Interviewer: The target is a bacterial VOC domain-containing protein: MEMIPPGRLGWLDLTVDAAPEVRDFYSRVIGWKPEGVEMDGYDDFNMLDDTGEPAAGICHRKGMNAGIPPVWIPYFIVEDIETATKQAVRNGGEEVELRREEDGTLVLSILKDPAGAVFALFQSEEMDDEEDED

The starting binder is a nanobody, numbered sequentially along its chain: EVQLVESGGGTVQPGGSLRLSCEVSGTFLSIIRMGWDRQAPGKQRELVATINNRGRIKYADSVKGRFAISRDKDKNTVYLEMNNLKPEDTAVYYCDVKDLRGASLRTYHSWGQGTQVTVSS

Predicted structure:
Amino acid sequence: MEMIPPGRLGWLDLTVDAAPEVRDFYSRVIGWKPEGVEMDGYDDFNMLDDTGEPAAGICHRKGMNAGIPPVWIPYFIVEDIETATKQAVRNGGEEVELRREEDGTLVLSILKDPAGAVFALFQSEEMDDEEDED
Amino acid sequence: EVQLVESGGGTVQPGGSLRLSCEVSGTFLSIIRMGWDRQAPGKQRELVATINNRGRIKYADSVKGRFAISRDKDKNTVYLEMNNLKPEDTAVYYCDVKDLRGASLRTYHSWGQGTQVTVSS
């Protein structure tokens, strides 16, 4: 099981009002096959490649996703999401939505850069070998 | 989608030691927390130990100083070393994982089937 290192694209989502129609559009254009993901009374979609691996998500703009801009959002992996989110804001970025666990742990940051482009961050689970050796 | 396999349970005398293992497999993008719960007969399931994706560890008060949680991130495996075991530690021990996967990077919380730990003389 191989982890994607920090600094790489980790995931890709599109959140739109007409999710089933857009799902079918990308299926025809790219050849992705949709797999339903149960939400509260509706499905969002994992879009699978030819090997059956999830390549991207296509989601409805409702529920937890009601405030998400309708653009493709790259999700980048960072070593420390708290630090990276603060750096984004300090350097002219803007928070769109932060998602935290009940214990306060930040798990996902949806942001805009200074040019208004939307991106997101999630934390690498790759814990440093230094913690085990130090 | 995510499978958890516990091992290492068994029967020991008071004061003994056991090492539990849990291997996490399946399709996910990130594990944000791994841990152990336990449930004694007739009792509610209780949290024993967790380790999150920042390396922060939490223990139940009843096991502090006796149990140690650790993680092998290369294999997505979490361990619980249990020392100075007491009859009160008798329970089914469950591995648990929170992970992110798929559309919206939803958080999923999964538990394994459990492994029995019995401390008796």

Designer: Every structure and binding outcome here comes from computation, not measurement.

Interviewer: Rate the first candidate, G26M, S30R and G102I, as positive, negative or null for predicted affinity.

Designer: Strongly negative, with no reliable pose. In CDR1, G26 has no steady contact, while S30 rests on target F122 and hydrogen-bonds to the Q123 backbone. CDR3's G102 makes a backbone hydrogen bond to target W11. Larger side chains may not fit, but I can't single one out.

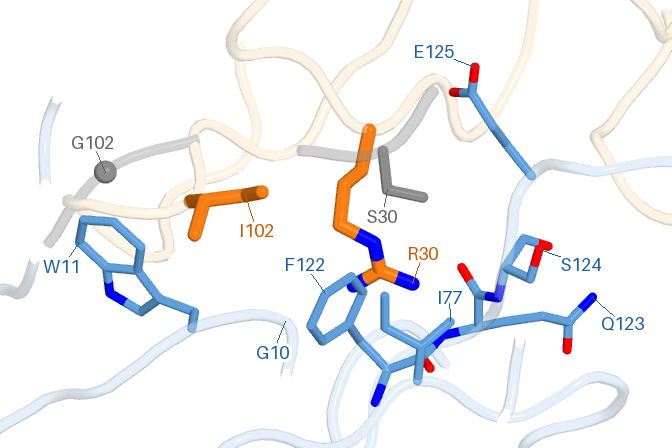
S30R and G102I laid onto the earlier pose near target W11, F122 and Q123, with old side chains gray, new ones orange and target residues blue. Here and below, any dashes link polar atoms that lie close in one sampled model; the description keeps to bonds found in a majority of the models.

Interviewer: Is a candidate with I31H, I51M and G102H predicted to bind more tightly or more loosely?

Designer: Far more loosely, again without a credible pose. I31 lies against target E125 and bonds to it through its backbone; I51 in CDR2 has no steady contact. Both replacements of G102 accompany a lost pose, so glycine may matter there, though neither comes alone.

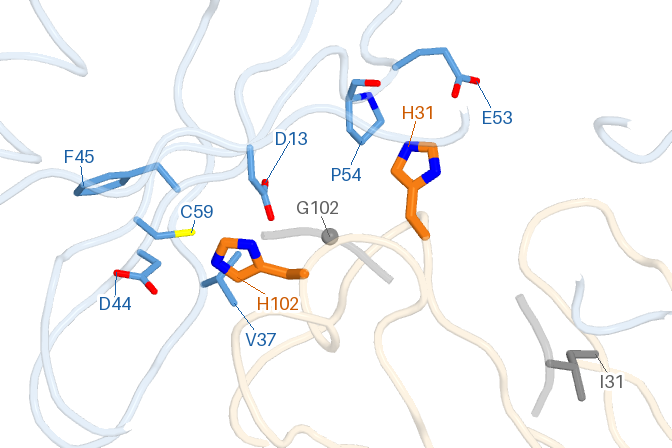
G102H and I31H, with target D13, V37, F45 and P54.

Interviewer: Would T27A, S30M and I31H be a predicted gain or loss?

Designer: A large loss, and the model can't place the binder confidently. These CDR1 positions originally touch target P54, F122 and E125, respectively. Changing all three may unsettle the loop's fit.

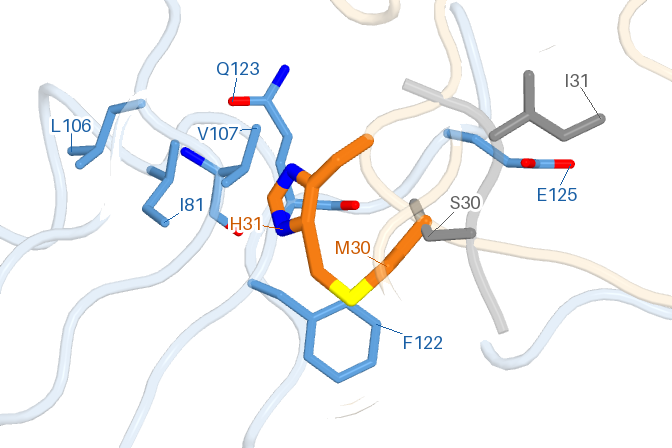
S30M and I31H laid onto the earlier pose near target F122, Q123 and E125.

Interviewer: Do R54N, R56K and S104G enhance predicted affinity?

Designer: Yes, and this becomes the working design. In CDR2, position 54 trades a salt bridge with target D80 for a hydrogen bond to Q123, and K56 reaches target D132 where arginine had no steady partner. G104 gives up serine's bond to target N65 but keeps the backbone bond to D13. The credit belongs to the set.

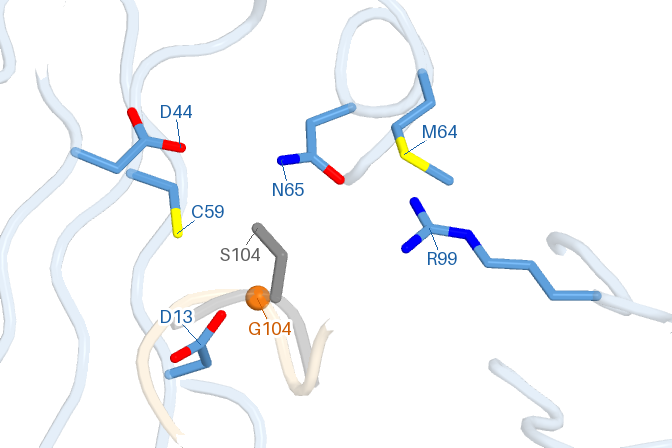
S104G, with target D13, N65 and R99.

Interviewer: In the model, do N53E, Y59W and L105Q improve binding, or are they a liability?

Designer: They're a serious liability, leaving no dependable pose. N53 and Y59 only graze the target, but L105 sits against its aromatic W11, Y75 and F122. Glutamine may suit those rings poorly, or the added glutamate may be repelled by this acidic target.

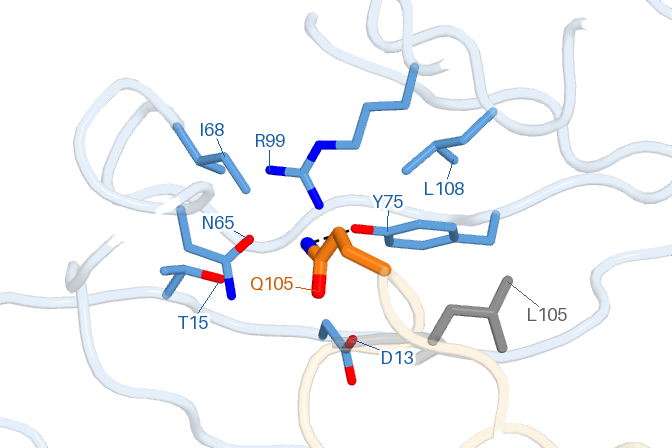
L105Q, with target D13, Y75, R99 and L108.

Interviewer: Suppose S30R and N52T were present. Would the predicted binding be poorer?

Designer: Yes, much poorer, with no settled pose. N52 only brushes target T105, whereas S30 lies against target F122. Every candidate so far that enlarges S30 loses its pose, which suggests limited room, although other edits always come along.

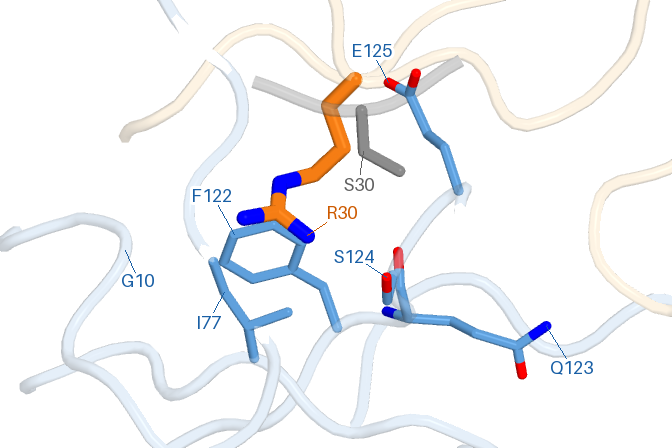
S30R laid onto the earlier pose near target F122, Q123 and E125.

Interviewer: How do you rate N53I with L105G for predicted affinity?

Designer: Positive, and it becomes the working design. I53 rests on target Q123, which asparagine hardly reached. G105 gives up leucine's aromatic contacts, but its backbone bonds to target Y75 and R99. The binder's G104 also bonds to R99, L29 reaches target Y75 and L100 meets target V107, while A103 loses its bond to target N46. Removing the side chain plausibly lets CDR3 settle closer.

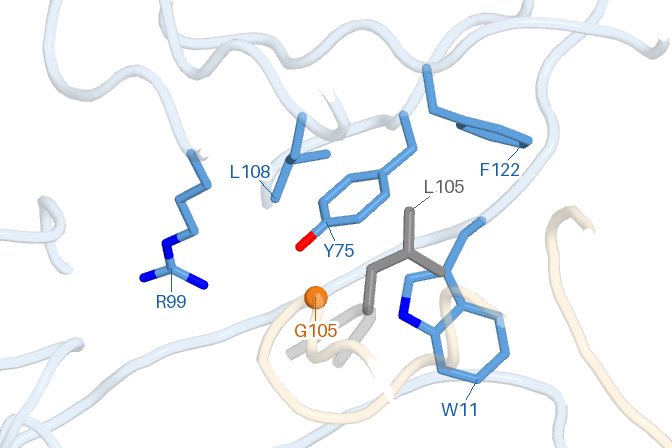
L105G, with target W11, Y75, R99 and F122.

Interviewer: With T27L, L29E and K98Y, is the modelled binding tighter or looser?

Designer: Far looser, and no pose is convincing. T27 only skims target P54, but L29 nestles among target W11, Y75 and F122, where a charged glutamate would probably be costly. Tyrosine at 98 also cannot keep lysine's salt bridge to target E101.

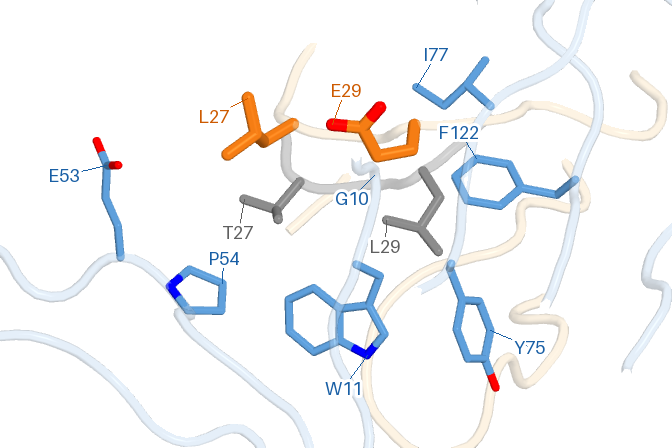
L29E and T27L, with target W11, P54, Y75 and F122.

Interviewer: Are I32L and N52I expected to be a gain or a loss?

Designer: A large loss. L32 keeps isoleucine's contact with target V107 but not with E101. I52 cannot make the hydrogen bond that N52 now forms with target T105. The binder also loses N54's bond to Q123, L100's contact with V107 and G105's bond to Y75, so the disturbance seems to spread.

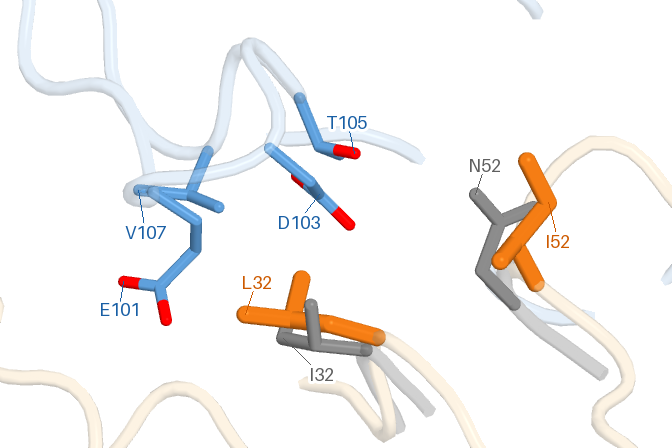
I32L and N52I, with target E101, T105 and V107.

Interviewer: Does a candidate with N54D and G105D show enhanced affinity in the model?

Designer: No, greatly diminished. D54 loses the hydrogen bond to target Q123. D105 still bonds to target Y75 and R99, but brings its negative charge close to target D13, and G104 loses both backbone bonds. Charge repulsion may outweigh the contacts A103 gains with target F45 and N46.

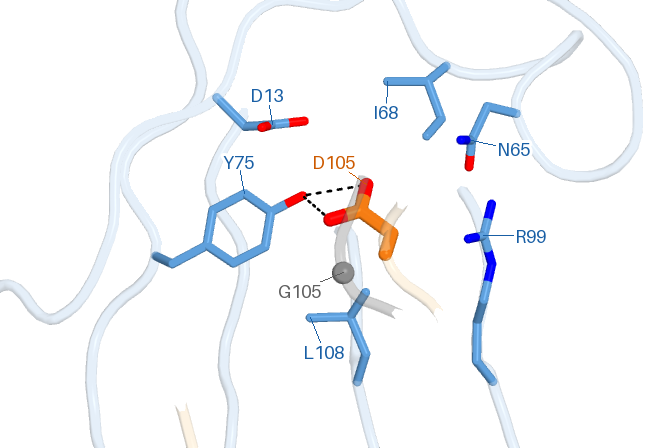
G105D, with target D13, Y75 and R99.

Interviewer: Are K56R and G104A predicted to help or hinder?

Designer: They hinder. Neither residue at 56 has a steady contact now, and A104 keeps glycine's backbone bonds to target D13 and R99. Elsewhere, L100 leaves target V107 and R106 loses a salt bridge to target D44. The added methyl might nudge CDR3, but the edited residues' own contacts don't explain the drop.

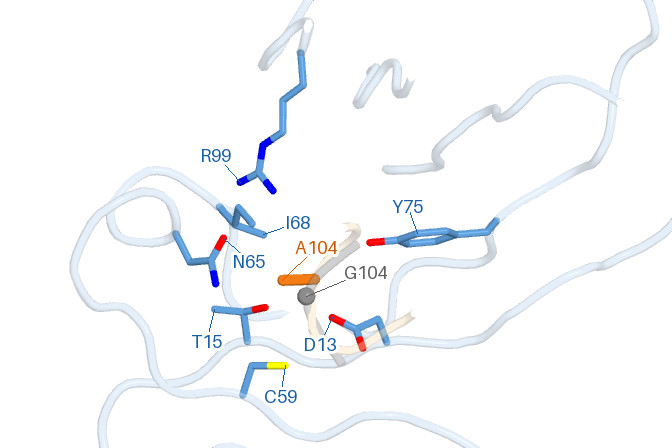
G104A, with target D13, N65 and R99.

Interviewer: Suppose we had I53N, N54R and G105L. Would you expect a poorer binder?

Designer: Yes, a far poorer one. All three restore starting residues. N53 still touches target Q123, but R54 loses the hydrogen bond to it. L105 returns to target W11, Y75 and F122, at the expense of the backbone bonds from 104 and 105 to target R99 and L29's contact with Y75. Leucine seems to prop the loop away.

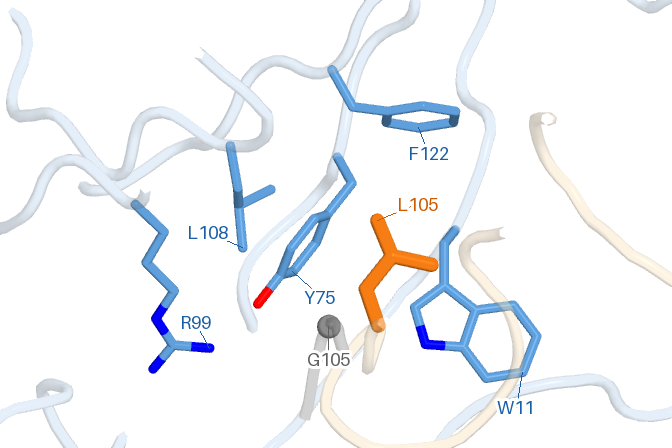
G105L, with target W11, Y75, R99 and F122.

Interviewer: Rate I53S, R106S and T107S for predicted affinity.

Designer: Strongly negative. I53's contact with target Q123, R106's with target M39 and D44, and T107's with target E101 all fade to a light touch at most. The pose shifts, and G105 loses its bond to target R99. Serine is probably too short to preserve this set of contacts.

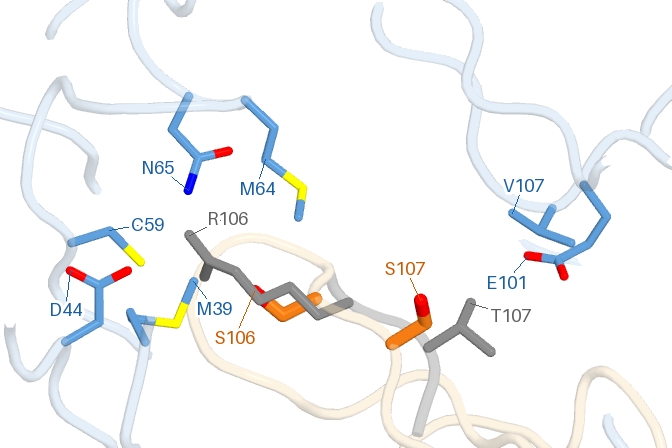
R106S and T107S, with target M39, D44 and E101.

Interviewer: Do I53L and G105H make the predicted binding tighter or looser?

Designer: Looser. L53 keeps target Q123, adds T105 and makes a backbone bond with E126. H105 hydrogen-bonds to target D13, T15 and Y75. Yet G104 loses its bonds to target D13 and R99, and L100 leaves V107. New contacts apparently don't repay disturbing the loop.

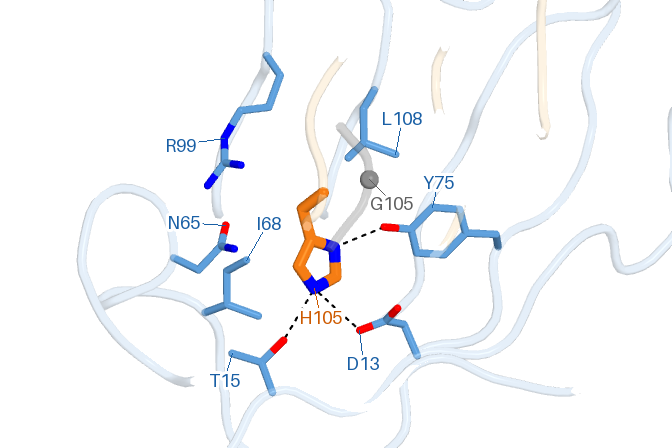
G105H, with target D13, T15, Y75 and R99.

Interviewer: Would I32T, G55S and T107L be a computed gain or loss?

Designer: Neither, so the working design stays. T32 keeps the contact with target V107 and hydrogen-bonds to E101, while L107 still touches E101 but loses threonine's bond to it. Those changes may offset each other. Position 55 goes from grazing target E130 to no steady contact.

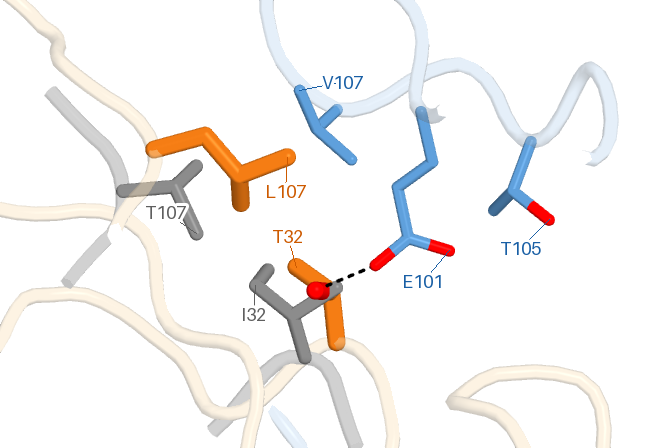
I32T and T107L, with target E101, T105 and V107.

Interviewer: Does I32T with G105Y enhance the modelled affinity?

Designer: No, it falls sharply. T32 touches target V107 but no longer E101. Y105 spreads across target D13, N65, I68, Y75 and their neighbors, while G104 again loses both backbone bonds. Since I32T is tolerated in the previous candidate, tyrosine's bulk is the likelier cause.

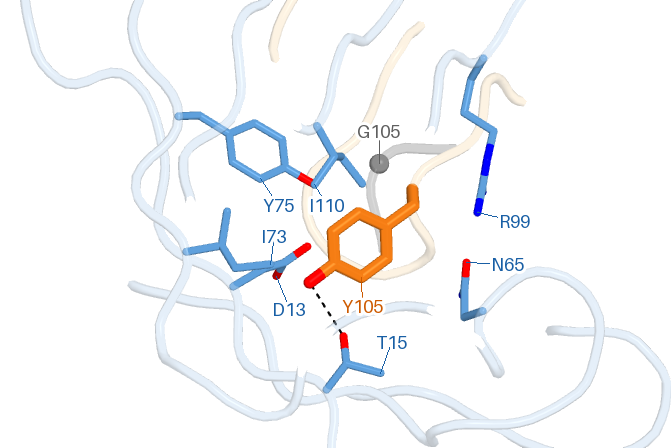
G105Y, with target D13, T15, N65 and Y75.

Interviewer: Are K58T, K98V and R106H a predicted improvement or a liability?

Designer: An improvement, and they enter the working design. Position 58 has no steady contact either way. V98 gives up the salt bridge to target E101. H106 gives up the one to target D44, but lies against both M39 and M64, and T107 gains target V107. G105 loses its bond to target Y75. A ring may suit those methionines, though no edit is isolated.

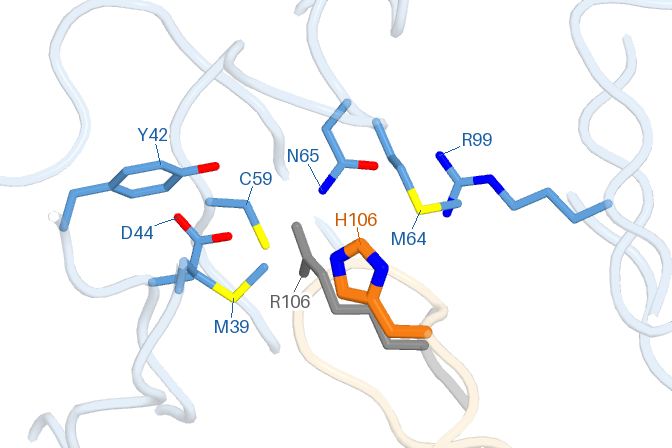
R106H, with target M39, D44 and M64.

Interviewer: Suppose I51Y and H106T were present. Would predicted binding be poorer?

Designer: Yes, so the working design stays. Position 51 has no steady contact before or after. T106 keeps target M64 but loses M39, and the binder falls behind despite regaining R71's salt bridge to target E125 and G105's bond to target Y75. Threonine may be too short, or tyrosine may disturb the nanobody's own packing.

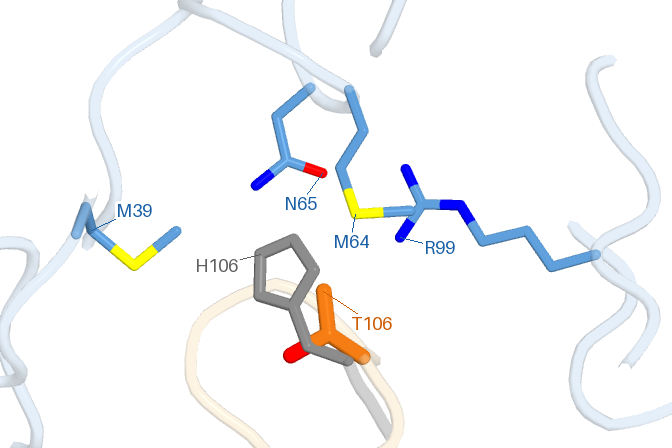
H106T, with target M39, M64 and N65.

Interviewer: Which design comes out best overall?

Designer: The one carrying N53I, R54N, R56K, K58T, K98V, S104G, L105G and R106H. It has a confident modelled interface and is predicted to bind far better than the start: EVQLVESGGGTVQPGGSLRLSCEVSGTFLSIIRMGWDRQAPGKQRELVATININGKITYADSVKGRFAISRDKDKNTVYLEMNNLKPEDTAVYYCDVVDLRGAGGHTYHSWGQGTQVTVSS

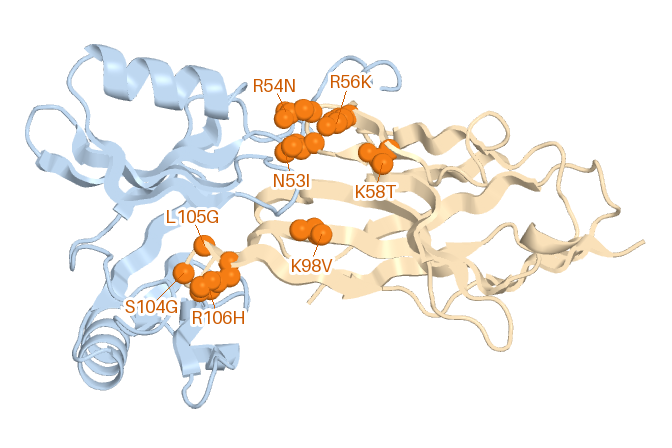
The whole final complex, with the target pale blue, the binder pale orange and side chains that differ from the start as orange spheres.

Interviewer: What does this target want from a binder?

Designer: The predictions favor a CDR3 that lies close, with glycines at 104 and 105 offering backbone bonds to target D13 and R99. They favor histidine at 106 against target M39 and M64, L100 on target V107 and F122, and T107 bonding to target E101.

In CDR1, they favor hydrophobic L29 among the target's aromatic rings, a small residue at 30, I31 against target E125 and isoleucine or possibly threonine at 32. In CDR2, they favor N52 for its hydrogen bonding, with nonpolar I53 and neutral, polar N54 at target Q123.

They disfavor bulk at 30, 102 and 105, negative charge near target D13 or the aromatic rings, and shortening 106. The starting salt bridges at 54 and 98 appear dispensable, and extra contacts seem not to help when they displace the CDR3 backbone. Because the edits come in groups, each single-position preference remains an inference.